# Side-chain swaps in a nanobody against bacterial RidA

The target is the bacterial enamine deaminase RidA: MYGNFIFLAGEDSKDPNTQRVQGSTVVEQAEHLFQNMKATLESLGSSLNNVIKYTVYLKDPRDRMNYQEARVNYLPQNPPSTLIMGVDLAEPEMLIEIDATAVIPERNK

The starting binder is a nanobody (VHH): QLQLVESGGGLVQAGGSMRLSCAASRNDGVTPMGWHRQAPGKQRELVAKIISGLPLYADSVKGRFTISRDNTKNTVYLQMNSLKVEDTAVYYCAAFDRNDLQLYWGQGTQVTVSS

This is the structural model for those sequences.
Amino acid sequence: MYGNFIFLAGEDSKDPNTQRVQGSTVVEQAEHLFQNMKATLESLGSSLNNVIKYTVYLKDPRDRMNYQEARVNYLPQNPPSTLIMGVDLAEPEMLIEIDATAVIPERNK
Amino acid sequence: QLQLVESGGGLVQAGGSMRLSCAASRNDGVTPMGWHRQAPGKQRELVAKIISGLPLYADSVKGRFTISRDNTKNTVYLQMNSLKVEDTAVYYCAAFDRNDLQLYWGQGTQVTVSS
């Protein structure tokens, strides 16, 4: 495999300054999570458009469709993914966590 | 396939108002609905959406734009008040169909805010 890869640790909805979980619903948490992921990828010379695979961890299986509804505006290309549900996460308030693999485009760099 | 018909748009003076509409060909399993915009030389960005009855806004438009949805007409509206030159962009309607898990786009409508 050639090229530059970014392997993100689990992304969540925590505020980077306070480390508090932002949002009380899966939709709100996913919105913050994707904003955090976008900022991280862009700081590394990548983007959400360059995500090539991701894994989603949901605490409550009943949130599956609400999660998808929040995701679509951020990953419209819908790269390969796995959705795992019914798991506890690192904080009691956490409803969602995502890890992802992205590429750094090889261009004028 | 879900079809989206956008209307509204055009030229407006700074400080003015404009209303965009986007009608979907059906409503069952269609959520969220909303708008993105792309200004010249910039990436497309989310402006506003309604997801399960909850309106969400980009920070740059909070307090000035209002999104609403009429489920009897399968139509989403974007009321844009206190328009700024920076709001000049092509506005794209977007709607998610839960039945096929795809996001559909309108063709876009130009909004131009003149000073």
């Amino acid at each position: 495999m050639y090229g530059n890869f970014i392997f993100l640790a689990g992304e969540d909805s925590k505020d980077p300054n306070t480390q508090r979980v932002q949002g009380s619903t899966v939709v709100e948490q996913a919105e913050h999570l994707f904003q955090n992921m976008k900022a991280t990828l862009e700081s590394l010379g990548s983007s959400l458009n360059n995500v090539i695979k991701y894994t989603v961890y949901l605490k409550d299986p009943r949130d599956r469709m609400n999660y998808q509804e929040a995701r679509v505006n951020y990953l419209p290309q819908n790269p390969p993914s796995t959705l795992i549900m019914g798991v506890d996460l690192a904080e009691p308030e956490m409803l969602i966590e995502i890890d992802a693999t992205a590429v750094i485009p090889e261009r004028n760099k | 396939q879900l079809q989206l018909v956008e209307s509204g748009g055009g030229l407006v003076q700074a400080g003015g108002s404009m209303r965009l509409s986007c009608a979907a060909s059906r409503n069952d399993g269609v959520t969220p609905m909303g708008w993105h915009r792309q200004a010249p030389g910039k990436q497309r960005e989310l402006v506003a959406k309604i997801i399960s009855g909850l309106p969400l806004y980009a920070d740059s438009v909070k307090g000035r734009f209002t999104i609403s949805r009429d489920n009897t007409k399968n139509t989403v509206y974007l009321q844009m008040n206190s328009l700024k030159v920076e709001d000049t962009a092509v506005y794209y309607c977007a709607a998610f169909d839960r039945n096929d898990l795809q996001l559909y786009w309108g063709q876009g409508t130009q909004v131009t805010v003149s000073s």

The site is mostly helical. Target residues V27, M65, A70 and V72 offer nonpolar surface among the acidic E31 and E69 and the polar N73. The nanobody meets them with all three CDR loops and part of its framework.

Every structure and binding effect here is computed, not measured. Numbering runs sequentially along each chain and follows no antibody scheme. Each mutant is compared with the parent sequence, meaning the best design up to that point.

## L101Y

Under L101Y, predicted affinity holds steady. In CDR3, leucine rests against target M65. Tyrosine keeps that contact and also packs against and hydrogen-bonds to target R64, but the extra contacts bring no clear benefit, so leucine stays.

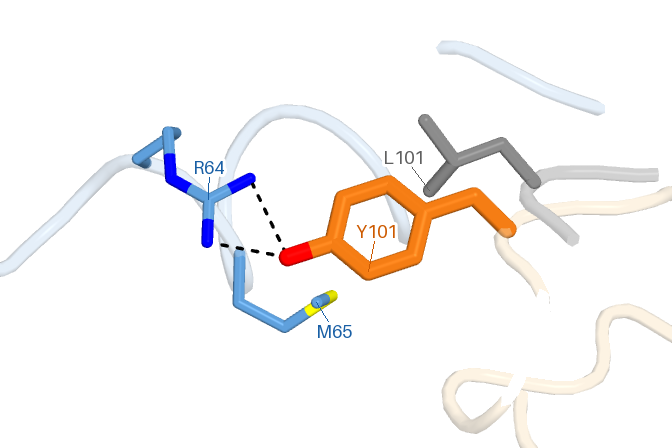
L101Y beside target R64 and M65, with the old side chain gray, the new one orange and target residues blue. These views use one predicted model apiece and draw its polar contacts as dashes; the description keeps to bonds found in a majority of the models.

## T31S

With T31S, the binder is predicted to bind far less avidly. This CDR1 threonine only grazes target E69, yet the serine mutant has no reliably modelled binding position. So light a contact does not explain the loss.

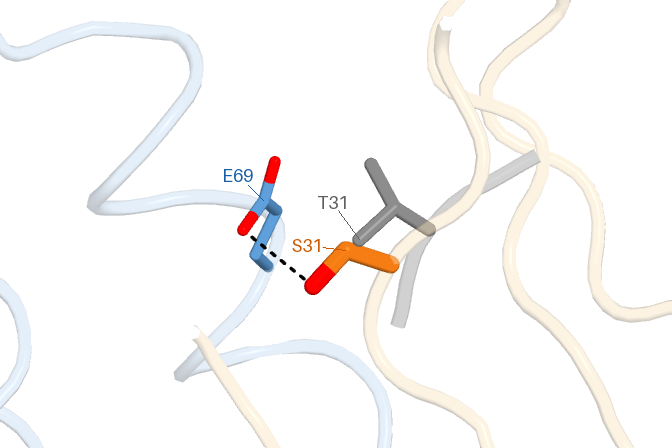
T31S beside target E69.

## T31S and S52A

The predicted bottom line on T31S with S52A is much poorer binding. In CDR2, S52 lightly brushes target N66 and E69, and alanine removes its hydroxyl. No dependable complex emerges, but T31S does that alone, so the effect of S52A is unknown.

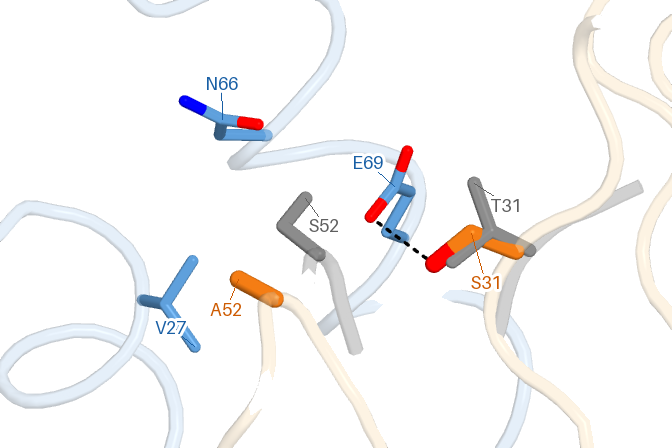
T31S and S52A with target V27, N66 and E69.

## I51H

For this binder, I51H is computed to help binding. The CDR2 isoleucine lies against target V27, E69 and A70. Histidine preserves all three contacts and adds a hydrogen bond to E69, so its polar ring plausibly suits this partly charged patch. The backbone of binder R44 also gains a hydrogen bond to target N49. This mutant becomes the parent sequence.

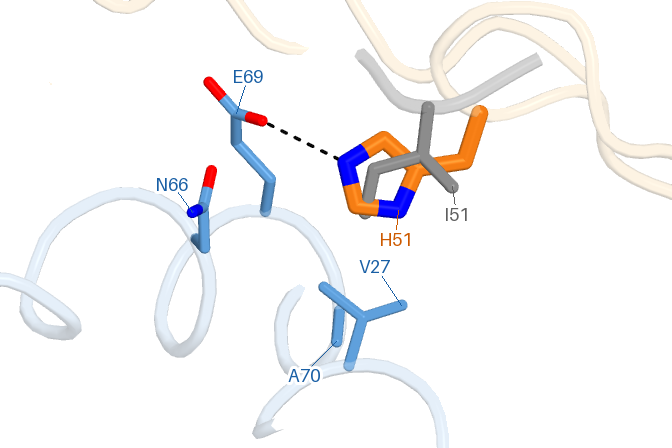
I51H among target V27, N66, E69 and A70.

## L56V

Mutant L56V is predicted to be affinity-enhancing. Both leucine and the shorter valine pack against target E31 from CDR2, so the contacts leave the gain unexplained. V56 joins H51 in the parent sequence.

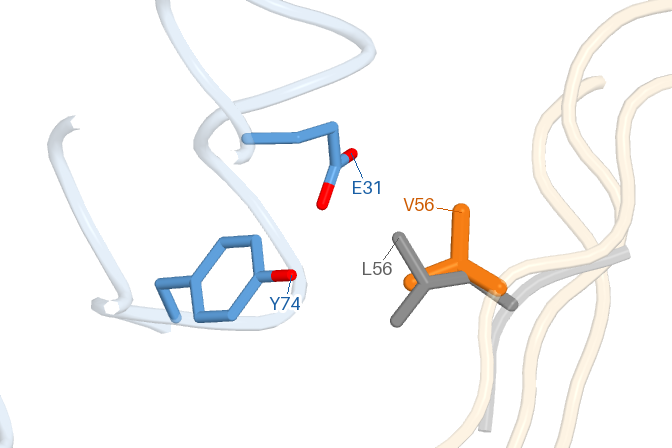
L56V near target E31 and Y74.

## T31N and L101E

After T31N and L101E, modelled binding improves. Asparagine turns a glancing contact with target E69 into a hydrogen bond. Glutamate retains leucine's contact with target M65 and forms a salt bridge to target R64. Meanwhile, binder F96 reaches M65, and binder V56 eases away from target E31.

Either new polar pairing could contribute, and neither swap is tested alone. Both enter the parent sequence.

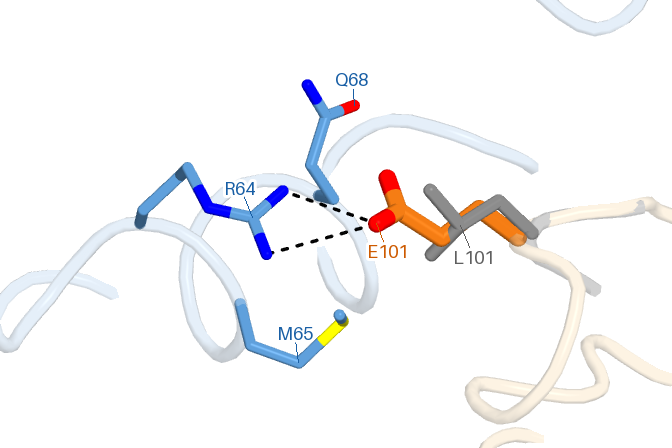
L101E with target R64, M65 and Q68.

## P32V

Under P32V, computed affinity stays about level. The CDR1 proline touches target E69 and V72, whereas valine keeps only E69. Gains elsewhere, including a hydrogen bond from binder R98 to target N66, may offset the loss. The parent sequence keeps proline.

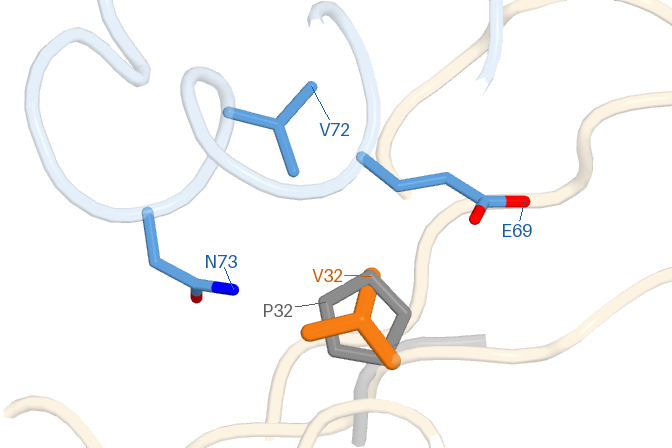
P32V beside target E69, V72 and N73.

## R98Y

With R98Y, the binder is expected to hold the target far more weakly. This CDR3 arginine lies along target M65 and forms a salt bridge with target E69. The tyrosine mutant cannot be placed with confidence, perhaps because a neutral ring cannot replace that charge pairing.

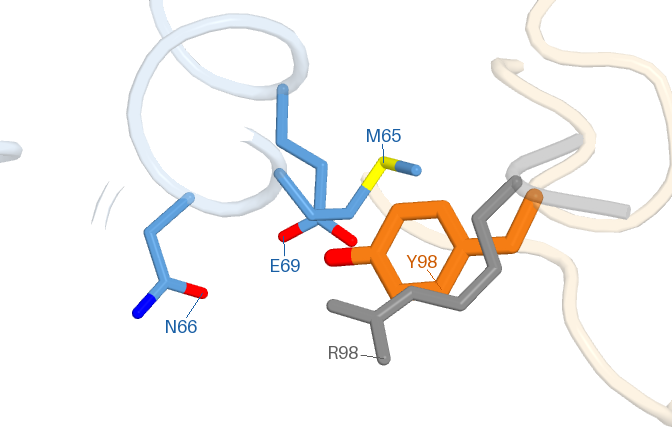
R98Y laid onto the parent sequence's pose, with target M65, N66 and E69.

## L103R

For L103R, the prediction comes down to much poorer binding. The CDR3 leucine covers the nonpolar target residues V72 and P76. Arginine still touches V72 and hydrogen-bonds to its backbone and to target N73, but the nanobody shifts. Binder N31 and H36 lose their hydrogen bonds to target E69 and N73, respectively. A long, charged side chain here seems to gain its bonds at the expense of the wider fit.

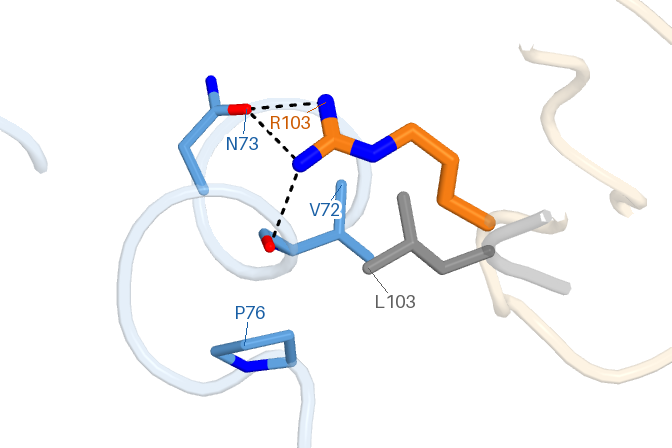
L103R with target V72, N73 and P76.

## N31S and E101L

For this binder, N31S with E101L is predicted to hinder binding. Serine only skims target E69, where asparagine makes a hydrogen bond. Leucine keeps the contact with target M65 but gives up the salt bridge to target R64. Either loss could matter, and the parent sequence retains N31 and E101.

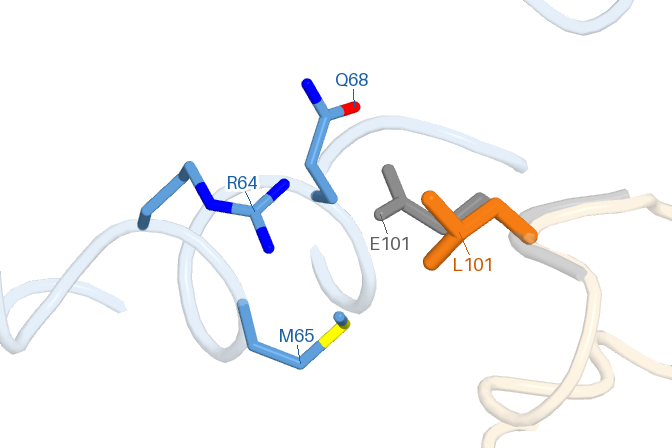
E101L with target R64, M65 and Q68.

## P32F and R98W

The mutant carrying P32F and R98W is modelled as strongly affinity-lowering. Bulky rings replace the proline against target E69 and V72 and the arginine paired with E69, and no credible bound arrangement results. Lost charge would fit the R98Y result, though crowding at binder position 32 is also possible.

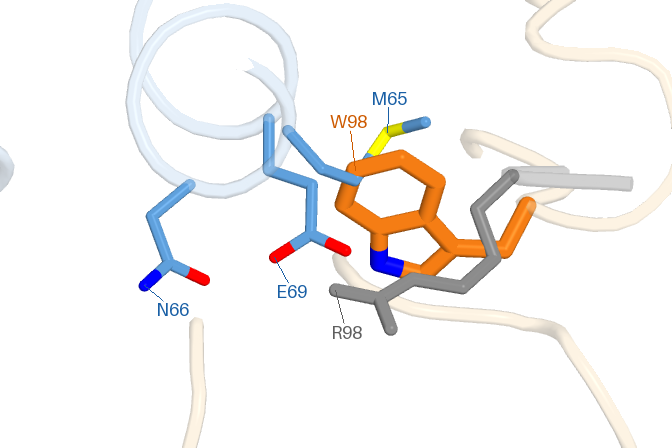
R98W laid onto the parent sequence's pose, with target M65, N66 and E69.

## P32S

After P32S, predicted binding deteriorates sharply. Serine gives up proline's packing against target E69 and V72 and merely brushes E69 and N73. Binder K49 and H51 also lose contacts with target A70. Since valine is tolerated, this position probably needs a compact nonpolar side chain more than proline's ring itself.

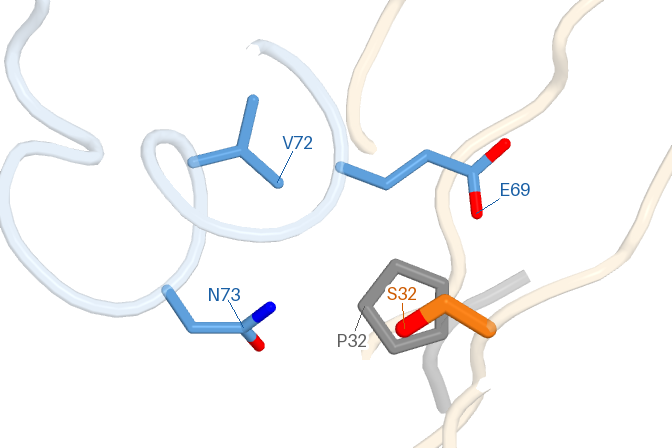
P32S beside target E69, V72 and N73.

## K49S and V56R

Under K49S and V56R, expected affinity goes down. In CDR2, K49 forms a salt bridge with target E31, hydrogen-bonds to the backbone of target A70 and leans on target N73. Serine offers just a hydrogen bond to N73, while arginine takes over the E31 salt bridge from a position where valine hardly makes contact. Binder H36 also loses its hold on N73. Relocating the positive charge apparently does not replace everything lysine does, although the two swaps' effects cannot be separated.

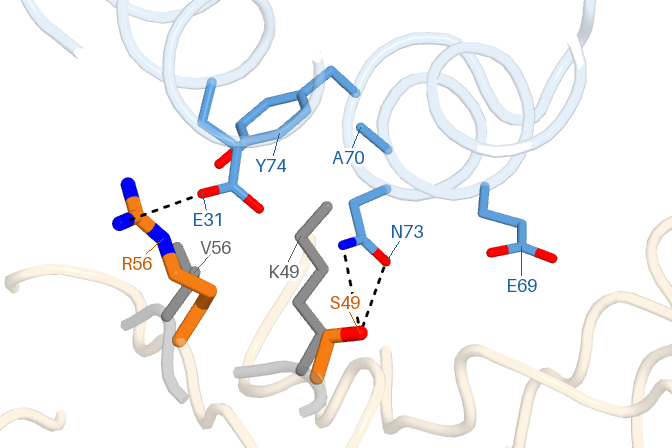
K49S and V56R with target E31, E69, A70, N73 and Y74.

## P32V and E101R

With P32V and E101R, the binder is predicted to bind much as before. Valine again keeps target E69 and loses V72. Arginine still touches target M65 but puts a positive charge beside target R64, glutamate's former partner. P32V alone is also neutral, which suggests that the R64 salt bridge contributes little. Neither swap is kept.

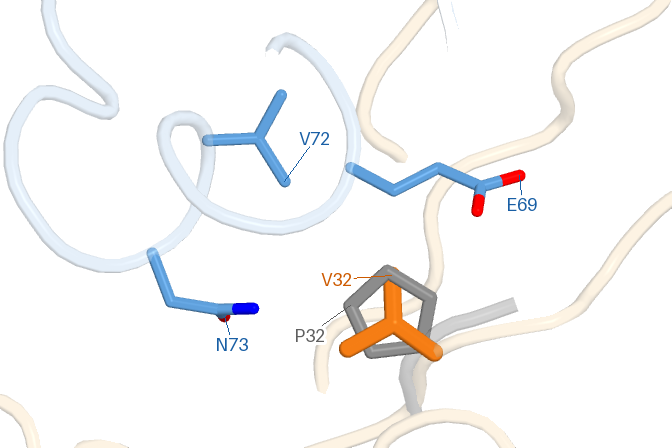
P32V with target E69, V72 and N73.

## M33N

The computed verdict on M33N is much poorer binding. This CDR1 methionine has no consistent target contact. Asparagine gains a hydrogen bond to target N73, but binder N31 and P32 lose their grip on target E69, and P32 also leaves target V72. Methionine may support the loop shape that positions those neighbours.

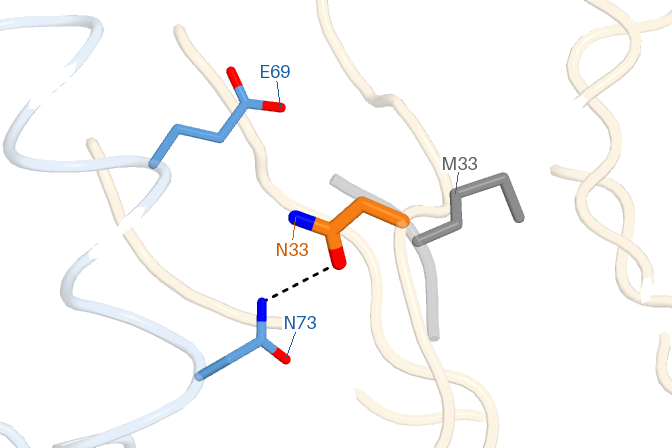
M33N near target E69 and N73.

## N31Y and E101W

For this binder, N31Y with E101W is expected to hinder binding severely. Large aromatics replace the polar partners of target E69 and R64, and the modelled complex becomes unreliable. Binder position 101 tolerates several other side chains, so crowding at 31 is plausible, but neither swap is isolated.

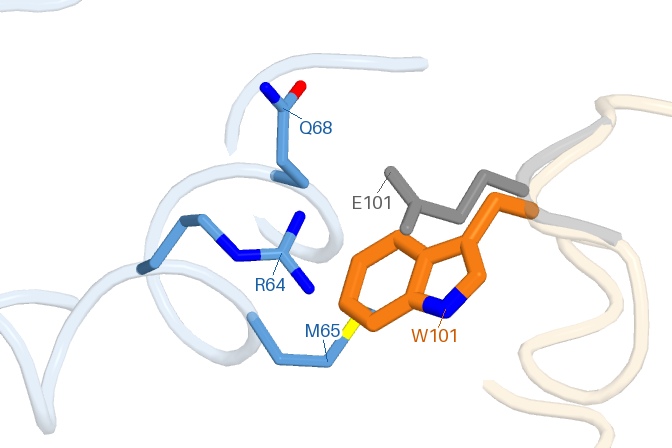
E101W laid onto the parent sequence's pose, with target R64, M65 and Q68.

## K49V

Mutant K49V is predicted to lower affinity greatly, and its placement on the target is uncertain. Short, uncharged valine can reproduce neither lysine's salt bridge to target E31 nor its bond to the target A70 backbone. Together with the mutant containing K49S, this suggests that reach and charge matter here.

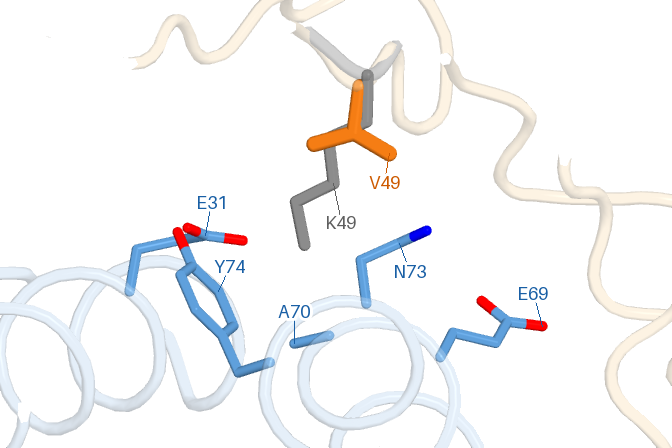
K49V laid onto the parent sequence's pose, with target E31, E69, A70, N73 and Y74.

## T31N, I51H, L56V and L101E together

The best design overall carries these four swaps and is predicted to bind far better than the start, with a confidently modelled interface.

Its sequence is: QLQLVESGGGLVQAGGSMRLSCAASRNDGVNPMGWHRQAPGKQRELVAKIHSGLPVYADSVKGRFTISRDNTKNTVYLQMNSLKVEDTAVYYCAAFDRNDEQLYWGQGTQVTVSS

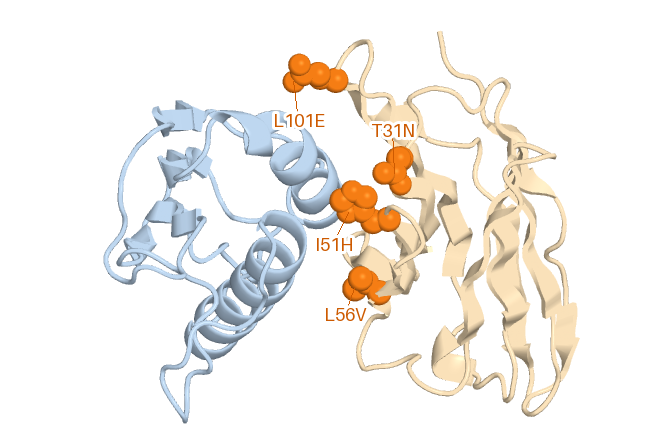
The whole final complex, with the target pale blue, the binder pale orange and the side chains changed by T31N, I51H, L56V and L101E as orange spheres.

## What this target wants from a binder

The predictions favor surrounding target E69 with polar partners: arginine at binder position 98 for a salt bridge, histidine at 51 for packing and a hydrogen bond, and probably asparagine at 31. Near target E31, they favor lysine at binder position 49 and valine over leucine at 56.

Target V72 is best met by nonpolar side chains, supplied by binder P32, F96 and L103, although valine is acceptable at 32. Framework residues extend the modelled interface, with H36 and L46 against target N73, Q43 and R44 at target N49, and W105 on target P76. Binder position 101 is permissive, accepting varied side chains that keep contact with target M65.

The predictions disfavor serine at binder positions 31 and 32, aromatics at 98, arginine at 103, short side chains at 49 and asparagine in place of M33. They favor an added hydrogen bond only when the surrounding fit survives.